# Side-chain changes in an antibody Fv against a GIY-YIG domain-containing protein

The starting design was a 227-residue antibody Fv, modelled against a GIY-YIG domain-containing protein with its VH loops forming the interface.

Target sequence, possibly one domain of the full protein: MKGTYTLLIKVPKNIEVRIGKLGKINFKKGFYAYVGSALNGLEKRIERHLRKEKKLRWHIDYLLENAEIAEVIYAETDARVECKIAGKLNENLEFVKKFGCSDCKCKSHLFYHTNFSELNNMISEAFKKNKLPWKKLQQRV

Starting design: VH: QVQLVQSGAEVKKPGASVKVSCKASGYISTLQFTHWVRQAPGQGLEWMGYIFPALSFAKYNEKFKGKATMTSDTSASTAYMELSSLRSDDTAVYYCARGSISSGLLLAYWGQGTTVTVSS VL: DIVMTQSPSTLSASVGDRVTITCKASQSVGTRLAWYQQKPGKAPKLLISDASTLQSGVPSRFSGSGSGTEFTLTISSLQPDDFATYFCQQYYSLPITFGQGTKLEIK

The structures and binding effects described here are a prediction model's presumably sensible guesses, and none was measured. Numbering runs sequentially along each chain, with no antibody scheme applied. Binder residues carry a VH or VL label, and unlabelled residues belong to the target.

The Fv sat across a target helix and a strand near the C-terminus. On the helix, VH Y50 hydrogen-bonded to E47 and to R51 just beyond it, while VH F33, VH F52, VH L55 and VH F57 covered the surface from E43 to R51. On the strand, VH T30 made backbone hydrogen bonds with Q138, and several nonpolar side chains gathered around L137. CDR-H3 reached E53 through VH L105.

## VH Y50R

With arginine replacing VH Y50 in CDR-H2, the variant ranked far lower than the start. The tyrosine had rested against E47 while hydrogen-bonding to it and to R51, whereas the variant could not be placed reliably. Arginine might suit E47, but it would also bring positive charge near R51 and give up the ring. The start remained the working design.

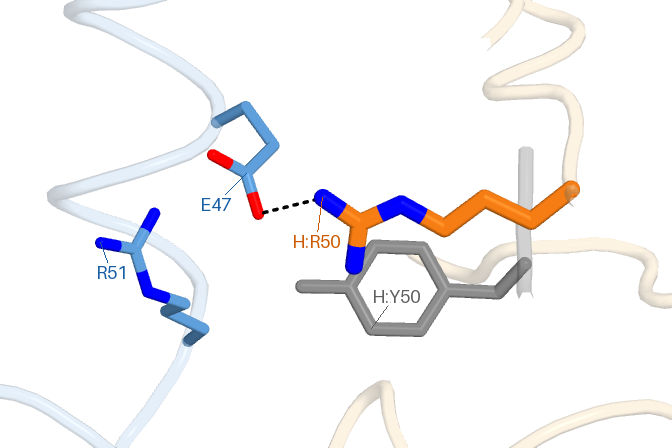
VH Y50R near E47 and R51, with the old side chain in gray, the new one in orange and target residues in blue. Throughout, dashed lines are the polar contacts of just the one model drawn; the description keeps to bonds found in a majority of the models.

## VH Y50M

Methionine at the same position was strongly disfavored by the calculation and was dropped. No dependable binding geometry emerged. Methionine adds no charge but cannot reproduce the hydroxyl's bonds to E47 and R51, which suggests that repulsion alone was not the problem at this site.

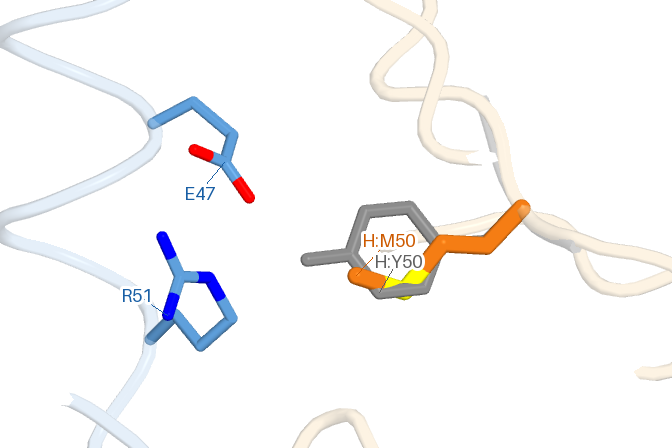
VH Y50M, laid onto the earlier design's pose, with E47 and R51.

## VH S29K

Changing VH S29 in CDR-H1 to lysine made the design rank lower. Serine had lain against Q139, and with lysine the model no longer settled on a trustworthy arrangement. A long, charged side chain may fit poorly beside the target's tail, which already carries R140, though that is only an inference. Serine stayed.

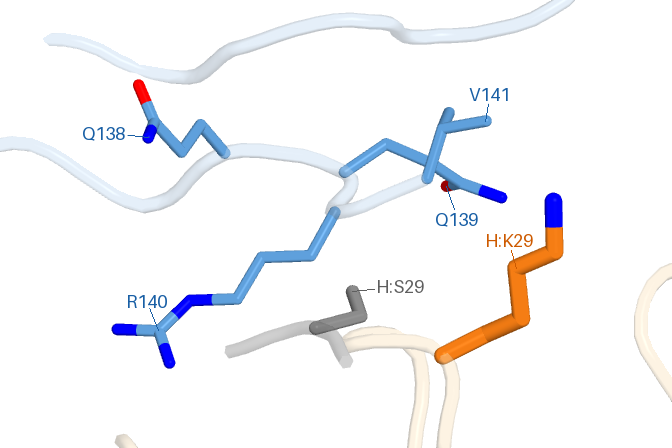
VH S29K beside Q138, Q139, R140 and V141.

## VH Y50K

The modelled interface deteriorated sharply when VH Y50 became lysine. The tyrosine's bonds to E47 and R51 gave way to a placement too uncertain to read contacts from. As with arginine, offering E47 an opposite charge apparently did not make up for the tyrosine, and the working design stayed as it was.

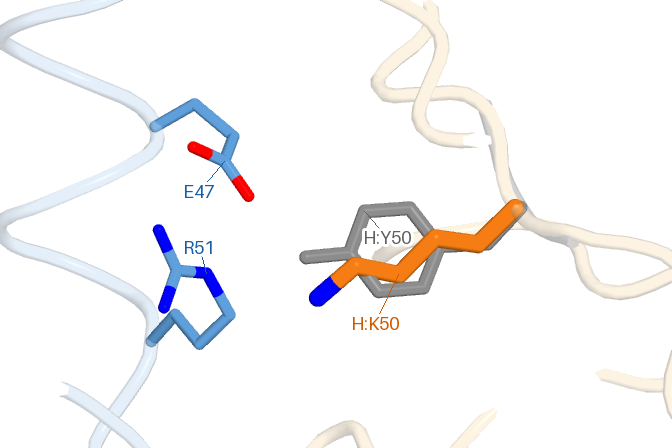
VH Y50K, superimposed on the earlier design's pose, with E47 and R51.

## VH G104Q

Glutamine in place of VH G104 in CDR-H3 ranked far higher than the start. Glycine had made no consistent contact with the target, and glutamine only grazed L50. So light a touch does not explain so large a gain. Replacing a flexible glycine may have steadied the loop, or the side chain may have filled space at the rim. This variant became the working design.

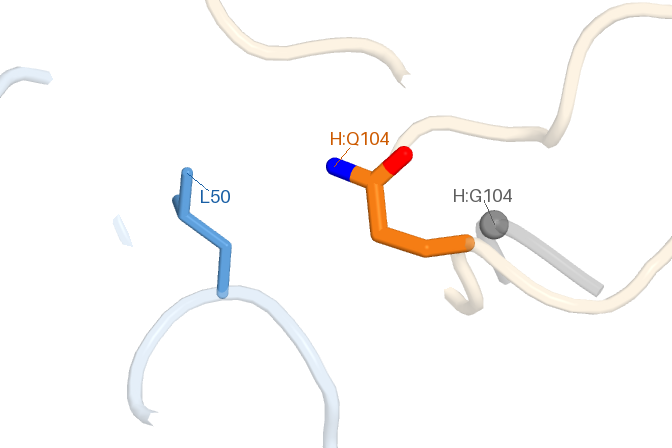
VH G104Q next to L50.

## VH Y50P

Proline at VH position 50 ranked lower than the working design, which now carried VH Q104. It made no lasting target contact, so the bonds to E47 and R51 disappeared. Elsewhere, VH I28 gained a backbone hydrogen bond with V141, VH Q104 met R51, and VL R32 bonded to the backbone of K52. These may have cushioned the loss, but the change was not kept.

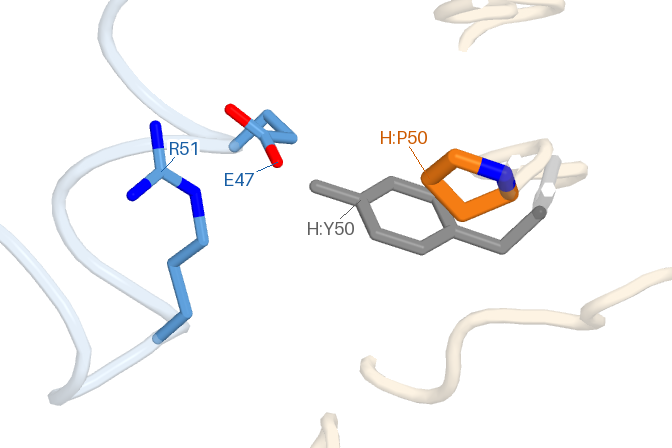
VH Y50P shown with E47 and R51.

## VH Y50W

The calculation strongly disfavored tryptophan in place of VH Y50, and tyrosine was retained. The larger ring still leaned on E47 but hydrogen-bonded to neither E47 nor R51. A new contact between VH Q104 and R51 did not compensate, nor did relief of the close approach between the positive VH K59 and R51. An aromatic ring alone therefore seemed insufficient, pointing to tyrosine's particular size and hydroxyl.

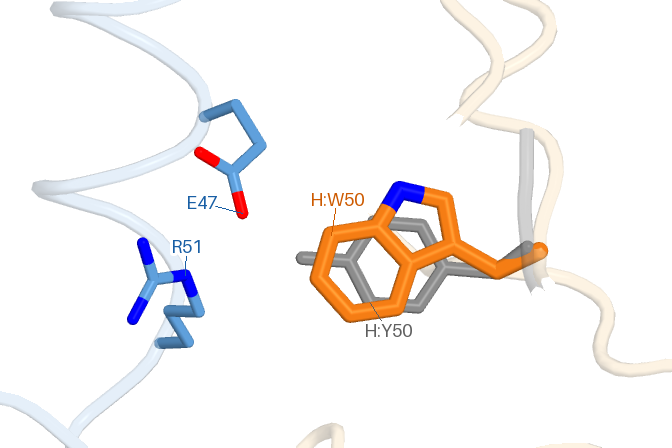
VH Y50W alongside E47 and R51.

## VH F52E

Swapping VH F52 for glutamate sent the design far down the ranking. The phenylalanine had touched I46, E47, L50 and L137, a largely nonpolar patch, and the variant had no reliable docked position. Glutamate probably suffered both from losing that hydrophobic contact and from bringing a negative charge close to E47. The change was discarded.

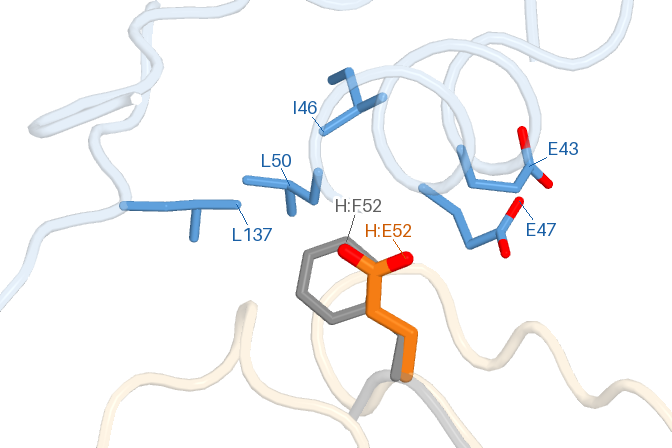
VH F52E, laid onto the earlier design's pose, among E43, I46, E47, L50 and L137.

## VH T30D

The modelled interface improved when VH T30 became aspartate. Threonine's contact with L137 and its hydrogen bonds to the Q138 backbone were preserved, while aspartate added close contact with Q138 and R140 and a salt bridge to R140. Nearby, VH Y27 gained a hydrogen bond to Q139 and VH I28 paired with the R140 backbone, although VH L31 lost touch with Q139.

A short acidic side chain plausibly helped hold the target's basic tail along CDR-H1 without disturbing the existing backbone pairing. The change joined VH G104Q in the working design.

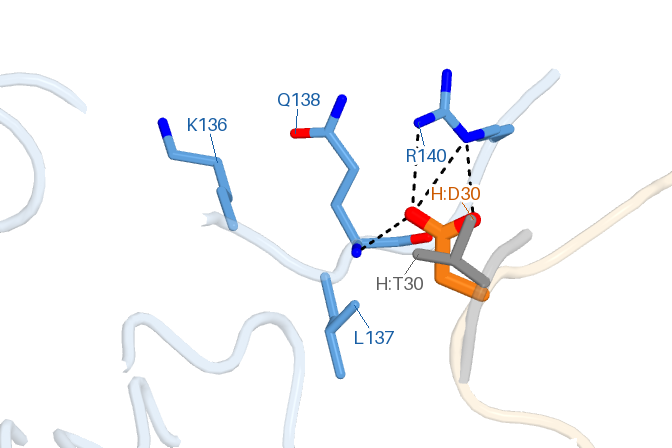
VH T30D with K136, L137, Q138 and R140.

## VH L105K

A lysine replacing VH L105 ranked far lower than the updated working design and was not carried forward. Leucine had lain against both R51 and E53. Lysine kept E53 and hydrogen-bonded to its backbone, but formed no salt bridge and left R51. R51 also lost its hydrogen bond with VH Y50 and its contact with VL L94, so the added positive charge may have pushed this arginine out of place.

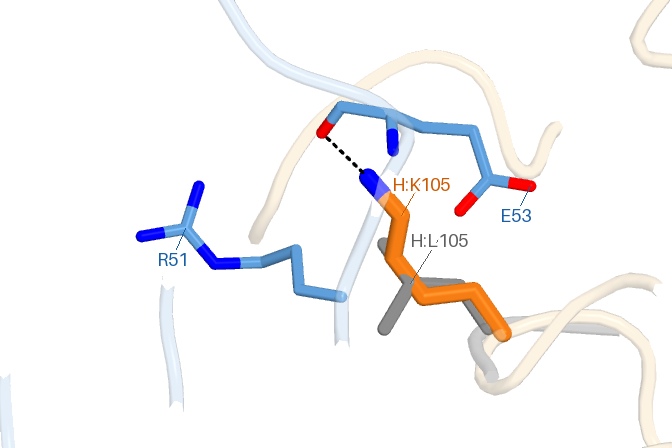
VH L105K near R51 and E53.

## VH F57Y

Tyrosine in place of VH F57 left the ranking essentially unchanged. Either ring lay along E43, K44 and E47, and the added hydroxyl found no hydrogen-bond partner on the target. The shared ring seemed to be what mattered here. The working design kept phenylalanine.

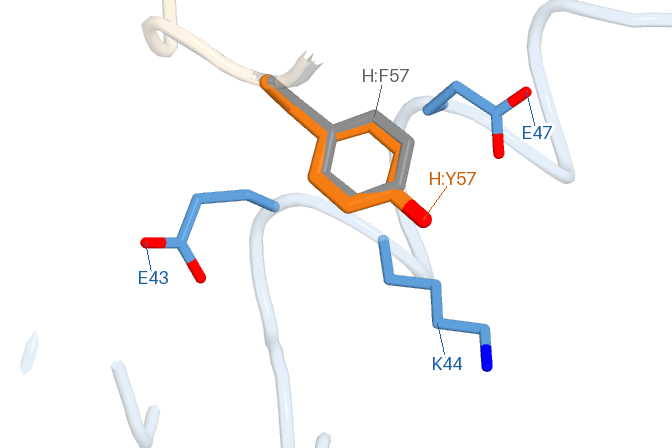
VH F57Y beside E43, K44 and E47.

## VH F33L

The variant with leucine at VH F33 ranked about level with the working design. Phenylalanine had spanned E47, L50 and R51, whereas leucine reached only R51, and VL L94 lost its own contact with that arginine. In exchange, VH L31 met I69, VH Y50 settled against R51, and VL R32 bonded to the K52 backbone. The gains and losses may have cancelled, and the change was not adopted.

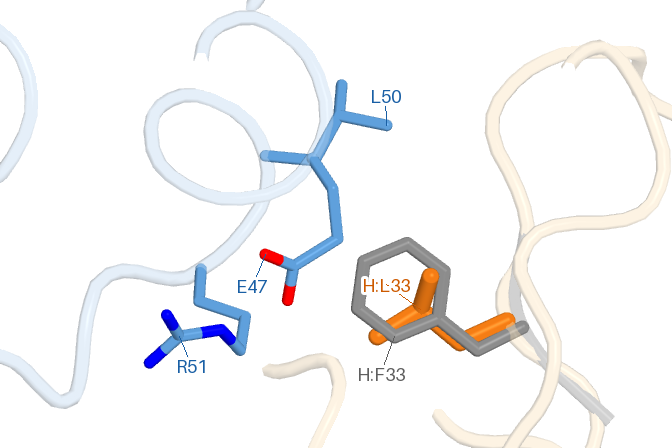
VH F33L with E47, L50 and R51.

## VH L105F

The calculation had no clear preference between phenylalanine and the existing VH L105. The ring preserved leucine's contacts with R51 and E53. VL L94 picked up E53, while contacts lapsed between VH Y27 and R140, VH L31 and Q138, and VH F33 and R51. Set beside the lysine variant, this suggested that nonpolar character mattered more here than exact shape. Leucine remained.

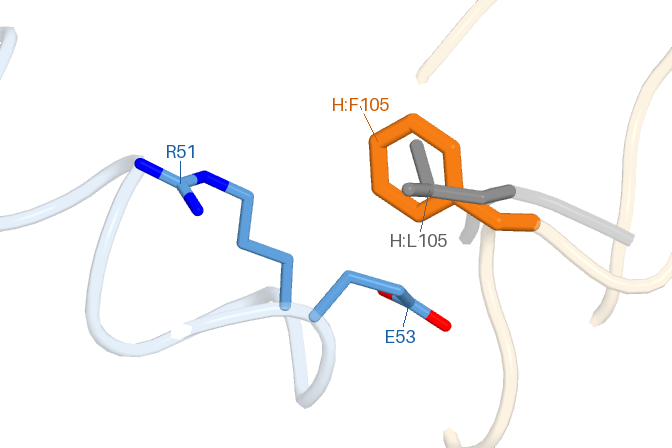
VH L105F next to R51 and E53.

## VH F57E

With glutamate at VH F57, the modelled interface deteriorated. Like the ring, glutamate contacted E43, K44 and E47, and it added a salt bridge to K44, while VH K59 came against E47. However, K44 is flanked by those acidic residues, so repulsion and the loss of the ring's broad surface probably outweighed the new ion pair. The change was set aside.

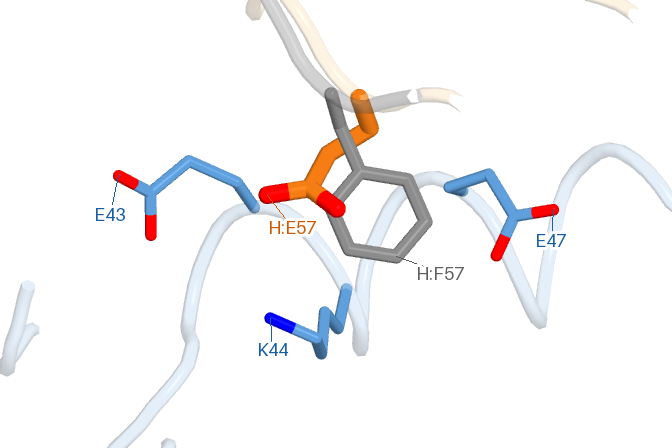
VH F57E among E43, K44 and E47.

## VH A54L

Enlarging VH A54 to leucine was disfavored by the calculation. Both side chains touched L137, but with leucine VH F52 gained contact with L137 and VH L55 lost it. VH Y27 also lost its contact with R140, as did VH L31 with Q138. The extra bulk seemed to rearrange an already occupied patch at the expense of its neighbours, and alanine was kept.

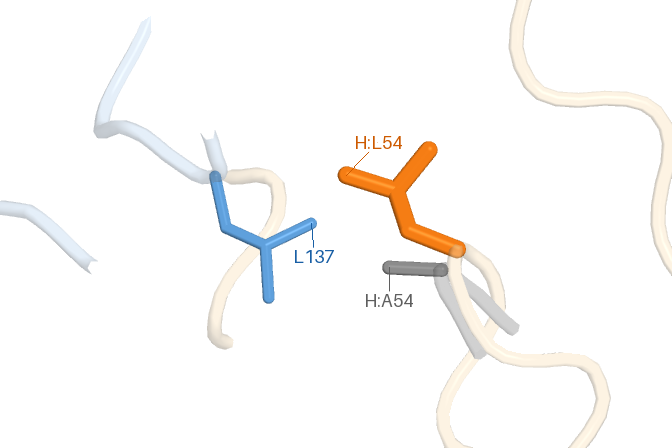
VH A54L beside L137.

## The final design and what the target wants

The best design overall combined VH G104Q and VH T30D. It ranked far higher than the start, and its interface was predicted with confidence.

Final design: VH: QVQLVQSGAEVKKPGASVKVSCKASGYISDLQFTHWVRQAPGQGLEWMGYIFPALSFAKYNEKFKGKATMTSDTSASTAYMELSSLRSDDTAVYYCARGSISSQLLLAYWGQGTTVTVSS VL: DIVMTQSPSTLSASVGDRVTITCKASQSVGTRLAWYQQKPGKAPKLLISDASTLQSGVPSRFSGSGSGTEFTLTISSLQPDDFATYFCQQYYSLPITFGQGTKLEIK

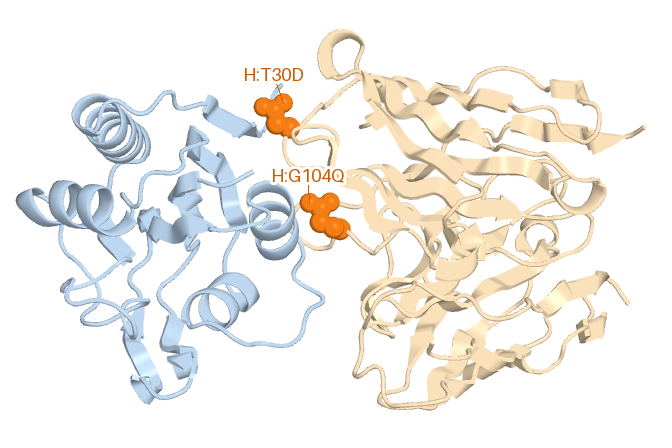
The whole final complex, with the target in pale blue, the binder in pale orange and the side chains from VH G104Q and VH T30D as orange spheres.

Along the target helix, the predictions favored tyrosine at VH 50, hydrogen-bonded to E47 and R51, and every replacement tried there ranked lower. Around it they favored uncharged bulk: phenylalanine at VH 52, phenylalanine or tyrosine at VH 57, and leucine or phenylalanine at VH 33 and VH 105. Glutamine was much preferred to glycine at VH 104, for reasons the contacts left open. Along the C-terminal strand and tail, they favored backbone pairing with CDR-H1, an aspartate at VH 30 to meet R140, and the existing small residues at VH 29 and VH 54.

The predictions argued against crowding L137, and against trading an aromatic or nonpolar contact for a charge merely because an opposite charge lay nearby. Acidic and basic residues sit side by side from E43 to E53, and every charge introduced against that stretch was disfavored. The added charge that was favored faced R140 and left the existing backbone bonds intact.